Q: Which residue stands out at this site on the SPT4 homolog, a transcription elongation factor from Saliceae?

A: A tryptophan on a target helix, surrounded by side chains from a nanobody binder. All structures and binding effects here are predicted by computation, not measured.

Q: The target sequence is: MGSAAAQIPTSFGHELRACLRCRLVKTYDQFRESGCENCPFFKMDEDHERVVDCTTPNFTGIISVMDPSRSWAARWLRIGRFVPGCYTLAVSEALPEDLQNLCEDERVPYIPPKRV

The starting nanobody is: QVQLQESGGGSVQPGGSLTLSCAASGYTFSGYYMGWFRQAPGKENEGVAAISTDGSSTTYADSVKGRFTISRDNAKDTVYLRMNSLKPEDTAIYYCASRPDDTRAELVEIYWGQGTQVTVSS

In silico complex, binder last:
């Protein structure tokens, strides 16, 4: 409840991206303006390269969660501790290795997607 | 490799019934919580029902309580969603999901099925 809500995507289309760690969905421009609200250590704001490296356009499914801490579905999906916003159900790419190392250095969890 | 395959979707008139199935393979099904999610046309996904590893605990969305029943058969590696008294608002693609039984983990990998269409219309 103490965190500011993530920006809501202004366009659902060809500019949406999902954070590769927390699955937050915003437009490219929104990530450039304010980064990922759940992952400030990525420092995406005003950094094109970080936005591209930490987010992906390749994701499946969207769920909108306005009160994550009180939604059983959000807790089930492990987004109950994240800011209110739009989230993807799945991403199909992993964080680049150096950013996975950043997560380890920051002591935040990261689980790459399973590959077949 | 992990696979979840939904089946049982179709078209039905309001008031009708359907039972969805989700067959799992490639992992130890009995160690996973199972859930159903759905996405109606033009809407975001929502949780429908979830069931614990042994079936002893279930949770439902308020919109489906009393009409839908989730169950599982760990001998067949299958989870079910029995849907009664179907309404046009239940029209959606229904997805099966599988999550490890680790309630303290901050992040977990969730396995997803490909979805099955349910259409309720006259």
């Amino acid at each position: 409840m103490g965190s500011a809500a993530a920006q809501i995507p202004t366009s659902f289309g060809h500019e949406l991206r999902a954070c590769l760690r927390c699955r937050l969905v915003k437009t490219y421009d929104q990530f450039r303006e304010s980064g990922c609200e759940n992952c400030p250590f990525f420092k995406m704001d005003e950094d094109h390269e970080r936005v591209v490296d930490c987010t992906t356009p390749n994701f499946t499914g969207i769920i909108s969660v306005m009160d994550p801490s009180r939604s059983w579905a959000a807790r089930w999906l492990r987004i109950g501790r994240f800011v209110p916003g739009c989230y993807t159900l799945a991403v199909s790419e992993a964080l680049p290795e150096d950013l996975q190392n950043l997560c380890e250095d920051e002591r935040v969890p990261y689980i790459p997607p399973k590959r077949v | 490799q992990v696979q979840l395959q939904e089946s049982g979707g179709g078209s039905v008139q309001p008031g009708g019934s359907l039972t969805l199935s989700c067959a799992a393979s490639g992992y130890t099904f009995s160690g996973y919580y199972m859930g159903w999610f759905r996405q109606a046309p033009g809407k975001e996904n929502e949780g429908v029902a979830a069931i614990s590893t042994d079936g002893s605990s279930t949770t439902y969305a308020d919109s489906v309580k009393g009409r839908f029943t989730i169950s599982r058969d760990n001998a067949k590696d299958t989870v079910y969603l029995r849907m009664n008294s179907l309404k046009p608002e239940d029209t959606a693609i229904y997805y099966c999901a599988s999550r490890p039984d680790d309630t303290r983990a901050e992040l977990v990998e969730i396995y997803w099925g490909q979805g099955t269409q349910v259409t309720v219309s006259s």

How are they numbered?

A: Sequentially along each chain, with no antibody scheme, making that tryptophan target Trp76. Every swap is in the binder, made on the best design so far, called the parent.

Q: The first candidate has Ala50 to Leu, Asp102 to Tyr, Leu107 to Phe and Tyr111 to Ile. In CDR2, Ala50 contacts target Trp72 and Trp76. In CDR3, Asp102 makes a backbone hydrogen bond with target Arg78, Leu107 rests on target Phe82, Pro109 and Ile111, and Tyr111 hydrogen-bonds to target Lys114. Is this a predicted gain or loss?

A: A large loss. No reliable complex emerges, so no single swap can be blamed.

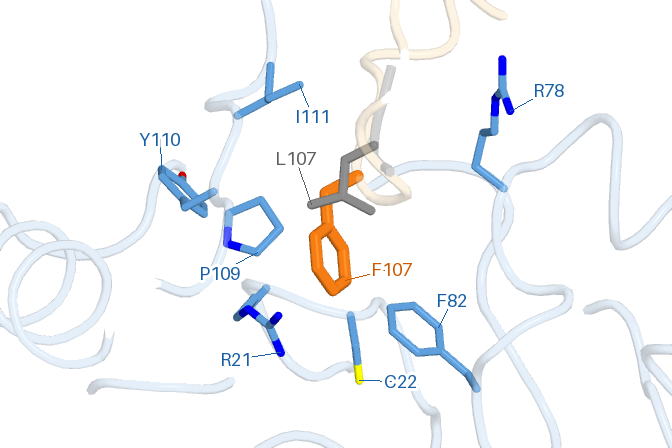
Leu107 to Phe near target Phe82, Pro109 and Ile111, with the old side chain gray, the new one orange and target residues blue. These views use one predicted model apiece and draw its polar contacts as dashes; the description keeps to bonds found in a majority of the models.

Q: Next come Thr103 to Glu and Leu107 to Met in CDR3. Thr103 grazes target Arg78, and Leu107 occupies that nonpolar patch. How does this fare in the predictions?

A: Better, and it becomes the parent. Met107 keeps leucine's contacts and adds target Arg21, perhaps because an unbranched chain reaches farther. Glu103 only grazes target Arg78, though their charges are complementary, and binder Glu109 gains a salt bridge with target Lys114. Either swap could be responsible.

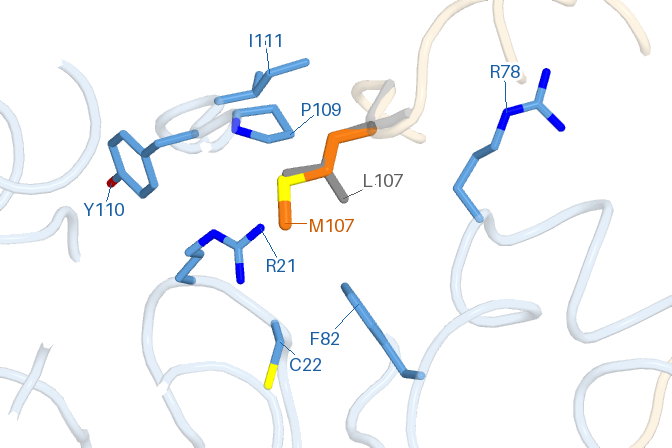
Leu107 to Met among target Arg21, Phe82, Pro109 and Ile111.

Q: Gly35 in CDR1 skims target Trp76, while Ala97 in CDR3 sits against it. Do Gly35 to Arg and Ala97 to Lys reduce predicted affinity?

A: Yes, sharply, and the binding arrangement becomes uncertain. Two long, charged chains probably fit poorly around the tryptophan ring.

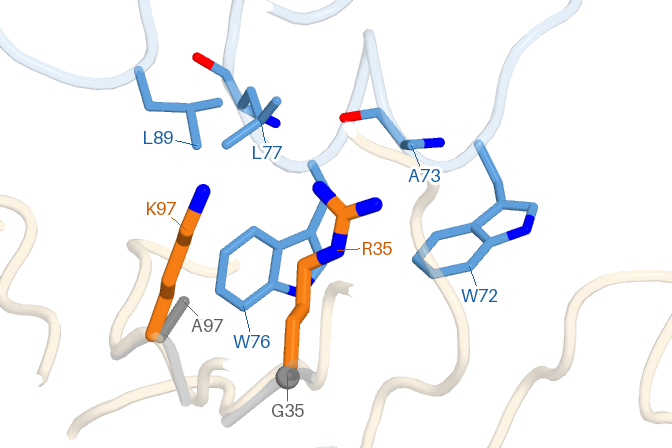
Gly35 to Arg and Ala97 to Lys near target Trp76, overlaid on the parent's pose.

Q: Take Gly35 to Phe, Ala50 to Trp and Ala97 to Trp, all around target Trp76, plus Glu109 to Met at the salt bridge with target Lys114. Is modelled binding better or worse?

A: Far worse, with no dependable placement. Three added aromatics may overcrowd the tryptophan, though the charge removal could also matter.

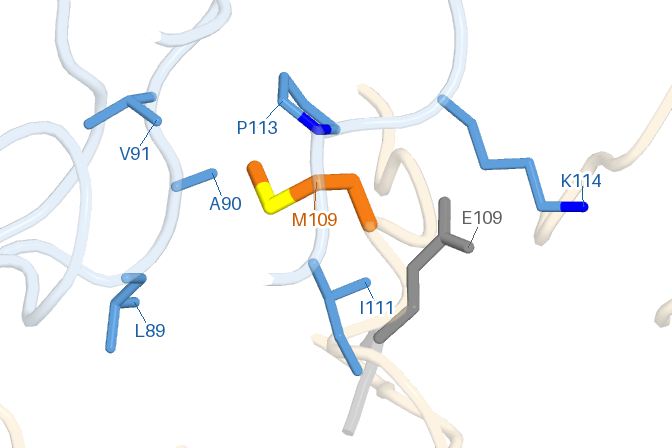
Glu109 to Met near target Ile111 and Lys114, overlaid on the parent's pose.

Q: In CDR3, Ser98 brushes target Trp76 and Ile110 leans on target Leu77. Are Ser98 to Tyr and Ile110 to Val expected to make a better binder?

A: No, a worse one. Tyr98 remains marginal, and Val110 still meets target Leu77, possibly less snugly. Binder Phe37 picks up target Ala73, but binder Glu109 loses its salt bridge.

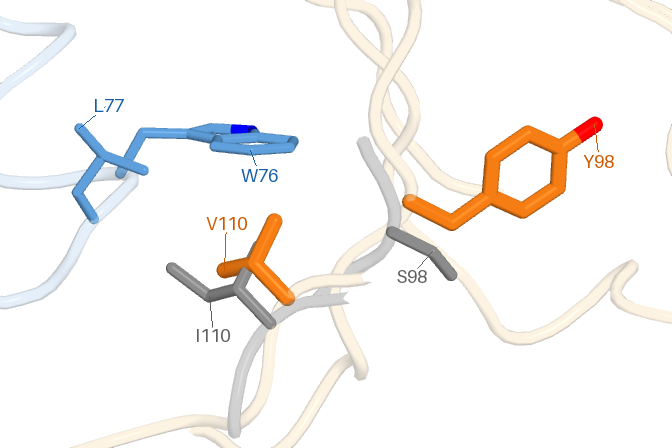
Ser98 to Tyr and Ile110 to Val beside target Trp76 and Leu77.

Q: Now Tyr33 to Gln and Met34 to Pro in CDR1, with Pro100 to Glu and Glu106 to Pro in CDR3. Tyr33 lies against target Trp76, Met34 grazes it, Pro100 has no lasting contact, and Glu106 skims target Arg78 and Pro109. A computed gain or loss?

A: A gain, and all four carry forward. Pro106 settles against target Pro109, while Gln33 and Pro34 only brush target Trp76 and Glu100 makes no lasting contact. Proline may stiffen the loop while supplying a nonpolar face, but its contribution isn't isolated.

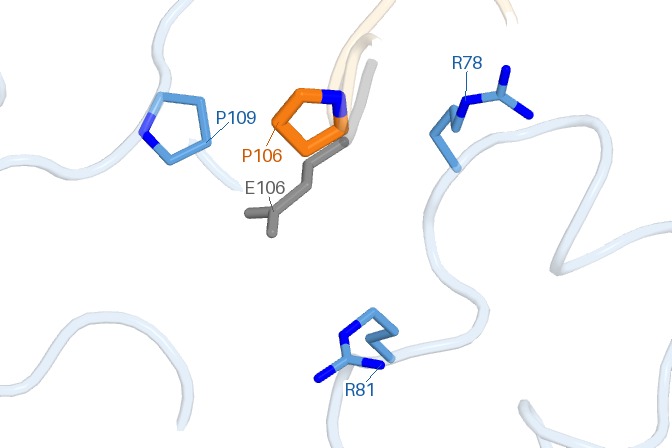
Glu106 to Pro near target Arg78, Arg81 and Pro109.

Q: Glu109 in CDR3 now lies against target Lys114 without a salt bridge. How does Glu109 to Arg fare in the model?

A: Better, giving a new parent. Arg109 keeps that contact and hydrogen-bonds to the backbone of target Pro112. Its long reach to a backbone carbonyl apparently outweighs having another positive charge nearby.

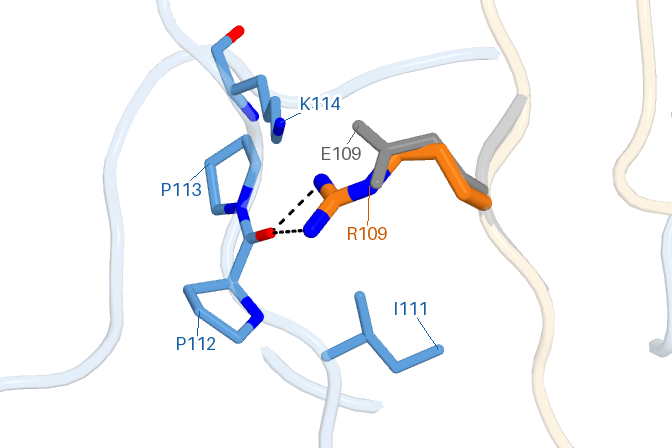
Glu109 to Arg along target Ile111, Pro112, Pro113 and Lys114.

Q: Consider Gln33 to Glu, Glu103 to Asp, Ala105 to Arg and Pro106 to Glu. Gln33 grazes target Trp76 and Pro106 contacts target Pro109. Glu103 now forms a salt bridge with target Arg78, which Ala105 engages through a backbone hydrogen bond. Does predicted affinity fall?

A: No, it stays about level, so the parent remains. Asp103 keeps the salt bridge and Arg105 the backbone bond, which may explain the tolerance. Glu33 and Glu106 make only glancing contacts.

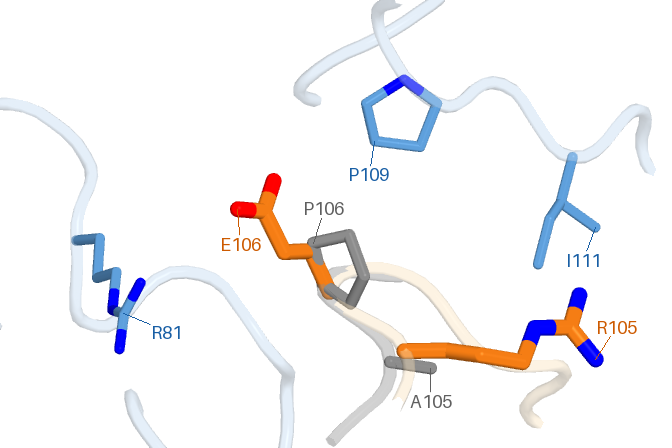
Pro106 to Glu and Ala105 to Arg near target Arg81, Pro109 and Ile111.

Q: Arg99 in CDR3 lies against target Trp76 and hydrogen-bonds to its backbone, despite target Arg78 nearby. Asp102 has its backbone bond with that arginine. With Arg99 to Val and Asp102 to Ser, is predicted binding better or worse?

A: Much worse. Ser102 retains its bond, but Val99 only touches the tryptophan, without a hydrogen bond. Binder Ala105 and Glu44 also lose hydrogen bonds, and new contacts elsewhere don't compensate. Binder Arg99 may help position the loop.

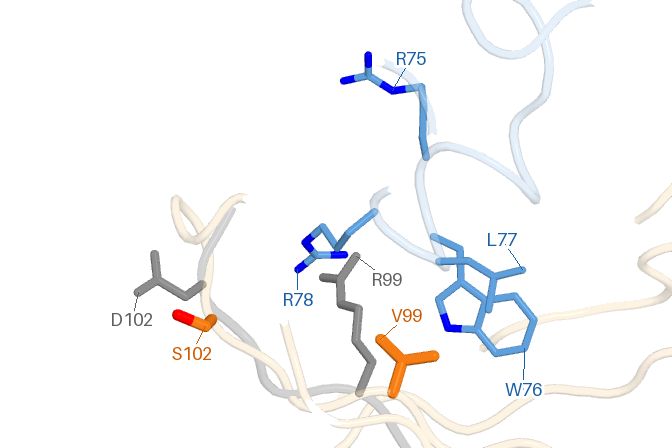
Arg99 to Val and Asp102 to Ser beside target Trp76 and Arg78.

Q: Do Arg99 to Lys, at that same tryptophan contact, and Tyr111 to Arg, where the ring rests on target Lys114, make a better binder in the model?

A: No, a worse one. Lys99 keeps the charge and contact but misses the backbone bond, suggesting charge alone is insufficient. Arg111 trades packing for likely repulsion from target Lys114. Either could contribute.

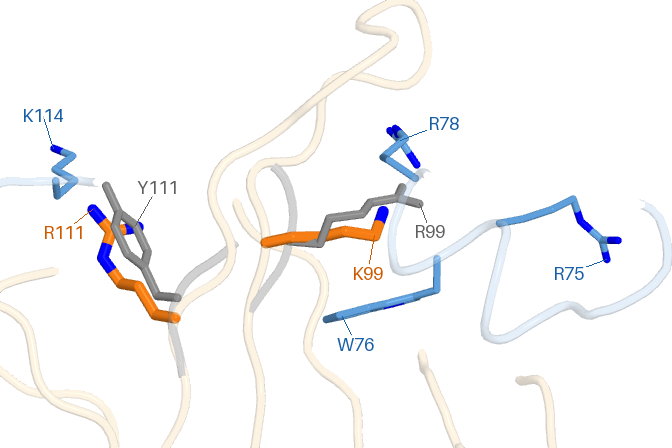
Arg99 to Lys and Tyr111 to Arg with target Trp76, Arg78 and Lys114.

Q: Gln33 makes only light contact with target Trp76. Is Gln33 to Asn a predicted gain or loss?

A: Neither, so it isn't kept. The shorter amide brushes the tryptophan too, and probably has little to lose.

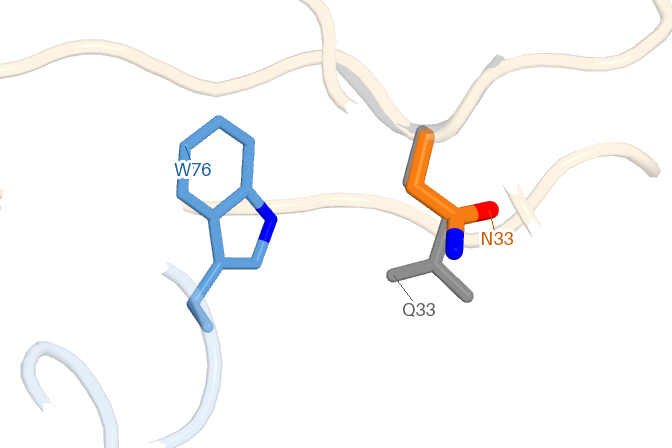
Gln33 to Asn beside target Trp76.

Q: Pro106 sits against target Pro109. How is Pro106 to Tyr predicted to fare?

A: Worse. Tyr106 keeps that contact and adds target Arg81 and Phe82, so the contacts don't explain the drop. Losing proline's backbone restraint might, although a glutamate here is tolerated alongside other swaps.

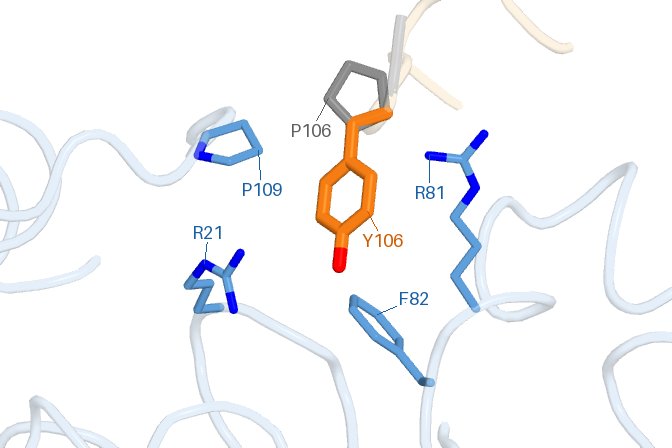
Pro106 to Tyr near target Arg81, Phe82 and Pro109.

Q: Next are Ala50 to Tyr, Thr59 to Lys, Ala97 to Pro and Tyr111 to Lys. Ala50 touches target Trp72 and Trp76, Thr59 the former, Ala97 the latter, and Tyr111 target Lys114. Do they reduce computed affinity?

A: No, it is roughly unchanged, and the parent stays. Tyr50, Lys59 and Pro97 preserve their tryptophan contacts, so position 50 can accommodate a ring in this setting. Lys111 loses contact, perhaps offset as binder Gln33 gains a backbone bond with target Trp76 and binder Arg109 meets target Ile111.

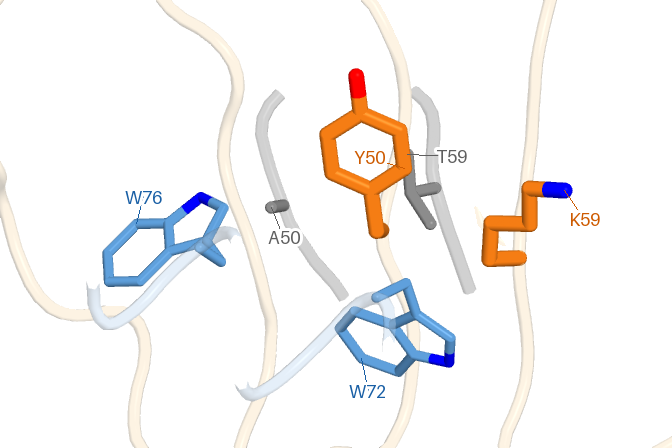
Ala50 to Tyr and Thr59 to Lys beside target Trp72 and Trp76.

Q: Arg99 holds target Trp76, and Pro106 meets target Pro109. Is binding expected to be better or worse with Arg99 to Phe and Pro106 to Ile?

A: Far worse, with no trustworthy complex. Phenylalanine cannot supply arginine's side-chain hydrogen bond, though the proline's removal may contribute too.

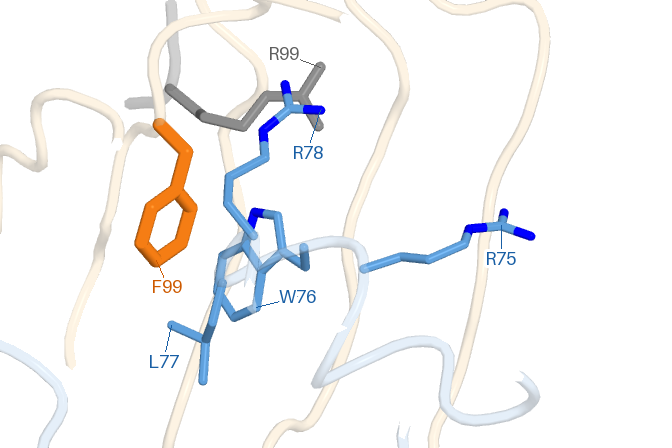
Arg99 to Phe near target Arg75, Trp76, Leu77 and Arg78.

Q: Arg109 bonds to the backbone of target Pro112 and lies along target Lys114. Does Arg109 to Pro make a better predicted binder?

A: No, a worse one. Binder Pro109 touches target Ile111 and Lys114 but cannot donate a hydrogen bond, supporting the idea that this bond matters. Binder Ala50 also loses contact with target Trp76.

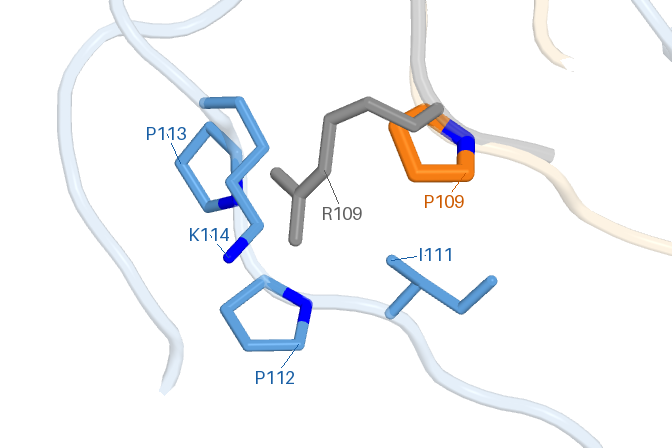
Arg109 to Pro along target Ile111, Pro112 and Lys114.

Q: Take Gln33 to Trp and Ala97 to Asp, which respectively graze and press on target Trp76. Add Pro106 to Lys, at target Pro109, and Met107 to Phe, where methionine now contacts target Arg21, Pro109, Tyr110 and Ile111. A modelled gain or loss?

A: A large loss, with no credible pose. Burying aspartate against tryptophan could be costly, as could a rigid ring at 107, but the causes can't be separated.

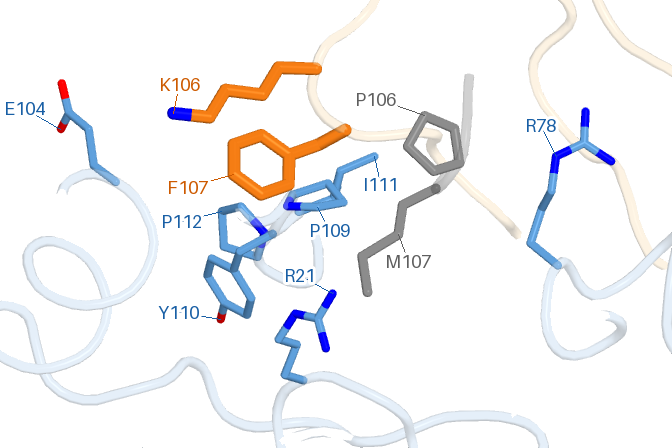
Met107 to Phe and Pro106 to Lys near target Arg21, Pro109 and Ile111, overlaid on the parent's pose.

Q: Ala105 has its backbone bond with target Arg78, and Met107 spans those four target residues. How do Ala105 to Ser and Met107 to Leu fare in the predictions?

A: Worse. Ser105 keeps the bond. Leu107 retains target Pro109 and Ile111 and meets Phe82, but loses Arg21 and Tyr110. That suggests methionine's reach helps, without excluding an effect from serine.

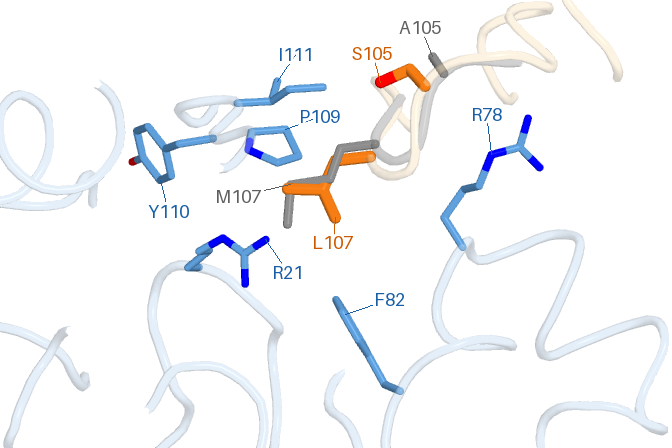
Met107 to Leu and Ala105 to Ser near target Arg21, Arg78, Phe82 and Tyr110.

Q: Arg99 and Asp102 hydrogen-bond with target Trp76 and Arg78, respectively. Do Arg99 to Tyr and Asp102 to Val reduce predicted affinity?

A: Yes, greatly, and no reliable arrangement emerges. Every candidate replacing Arg99 does worse, which suggests it matters, though each carries a second swap.

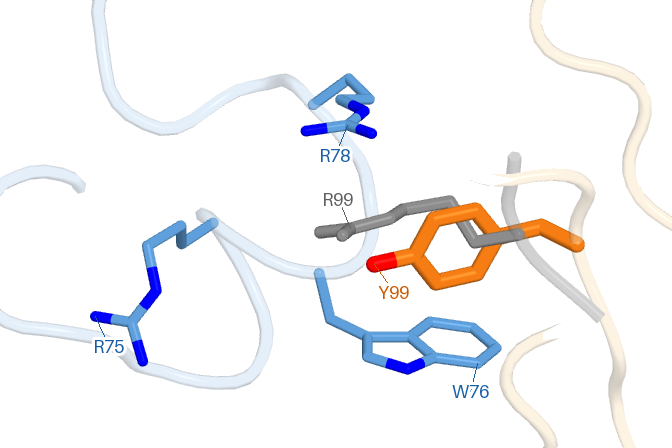
Arg99 to Tyr near target Arg75, Trp76 and Arg78.

Q: Which design is best overall?

A: The parent carrying Tyr33 to Gln, Met34 to Pro, Pro100 to Glu, Thr103 to Glu, Glu106 to Pro, Leu107 to Met and Glu109 to Arg. It is predicted to bind far better than the start, with a confidently modelled interface.

Its sequence is: QVQLQESGGGSVQPGGSLTLSCAASGYTFSGYQPGWFRQAPGKENEGVAAISTDGSSTTYADSVKGRFTISRDNAKDTVYLRMNSLKPEDTAIYYCASREDDERAPMVRIYWGQGTQVTVSS

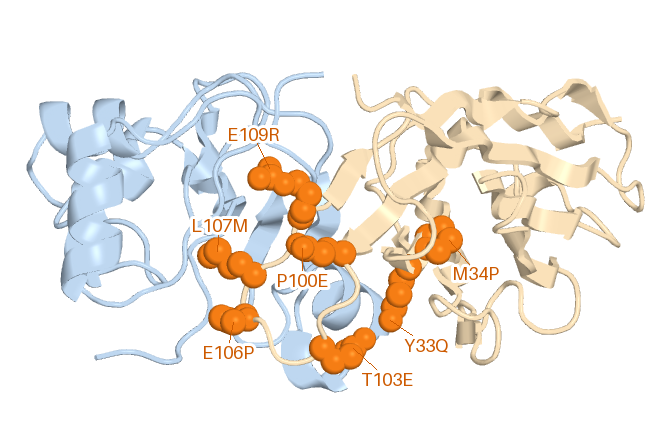
The whole final complex, target pale blue and binder pale orange, with side chains that differ from the start as orange spheres.

Q: What does this target want from a binder?

A: The predictions favor enclosing target Trp76 and Leu77 with binder Phe37, Ile110, a compact residue at 97 and arginine at 99. Binder framework residues Glu44, Asn45 and Trp112 add hydrogen bonds with target Ser64, Ile62 and Leu89, respectively, though no swap tests them.

Along CDR3, they favor an acid at 103 and backbone bonds from 102 and 105 for target Arg78, proline over tyrosine at 106, flexible methionine at 107, and arginine at 109 to reach the target backbone. Binder positions 33, 50 and 59 appear more tolerant.

The predictions argue against replacing binder Arg99, crowding target Trp76 with several large or charged side chains, and assuming that more contacts mean tighter predicted binding.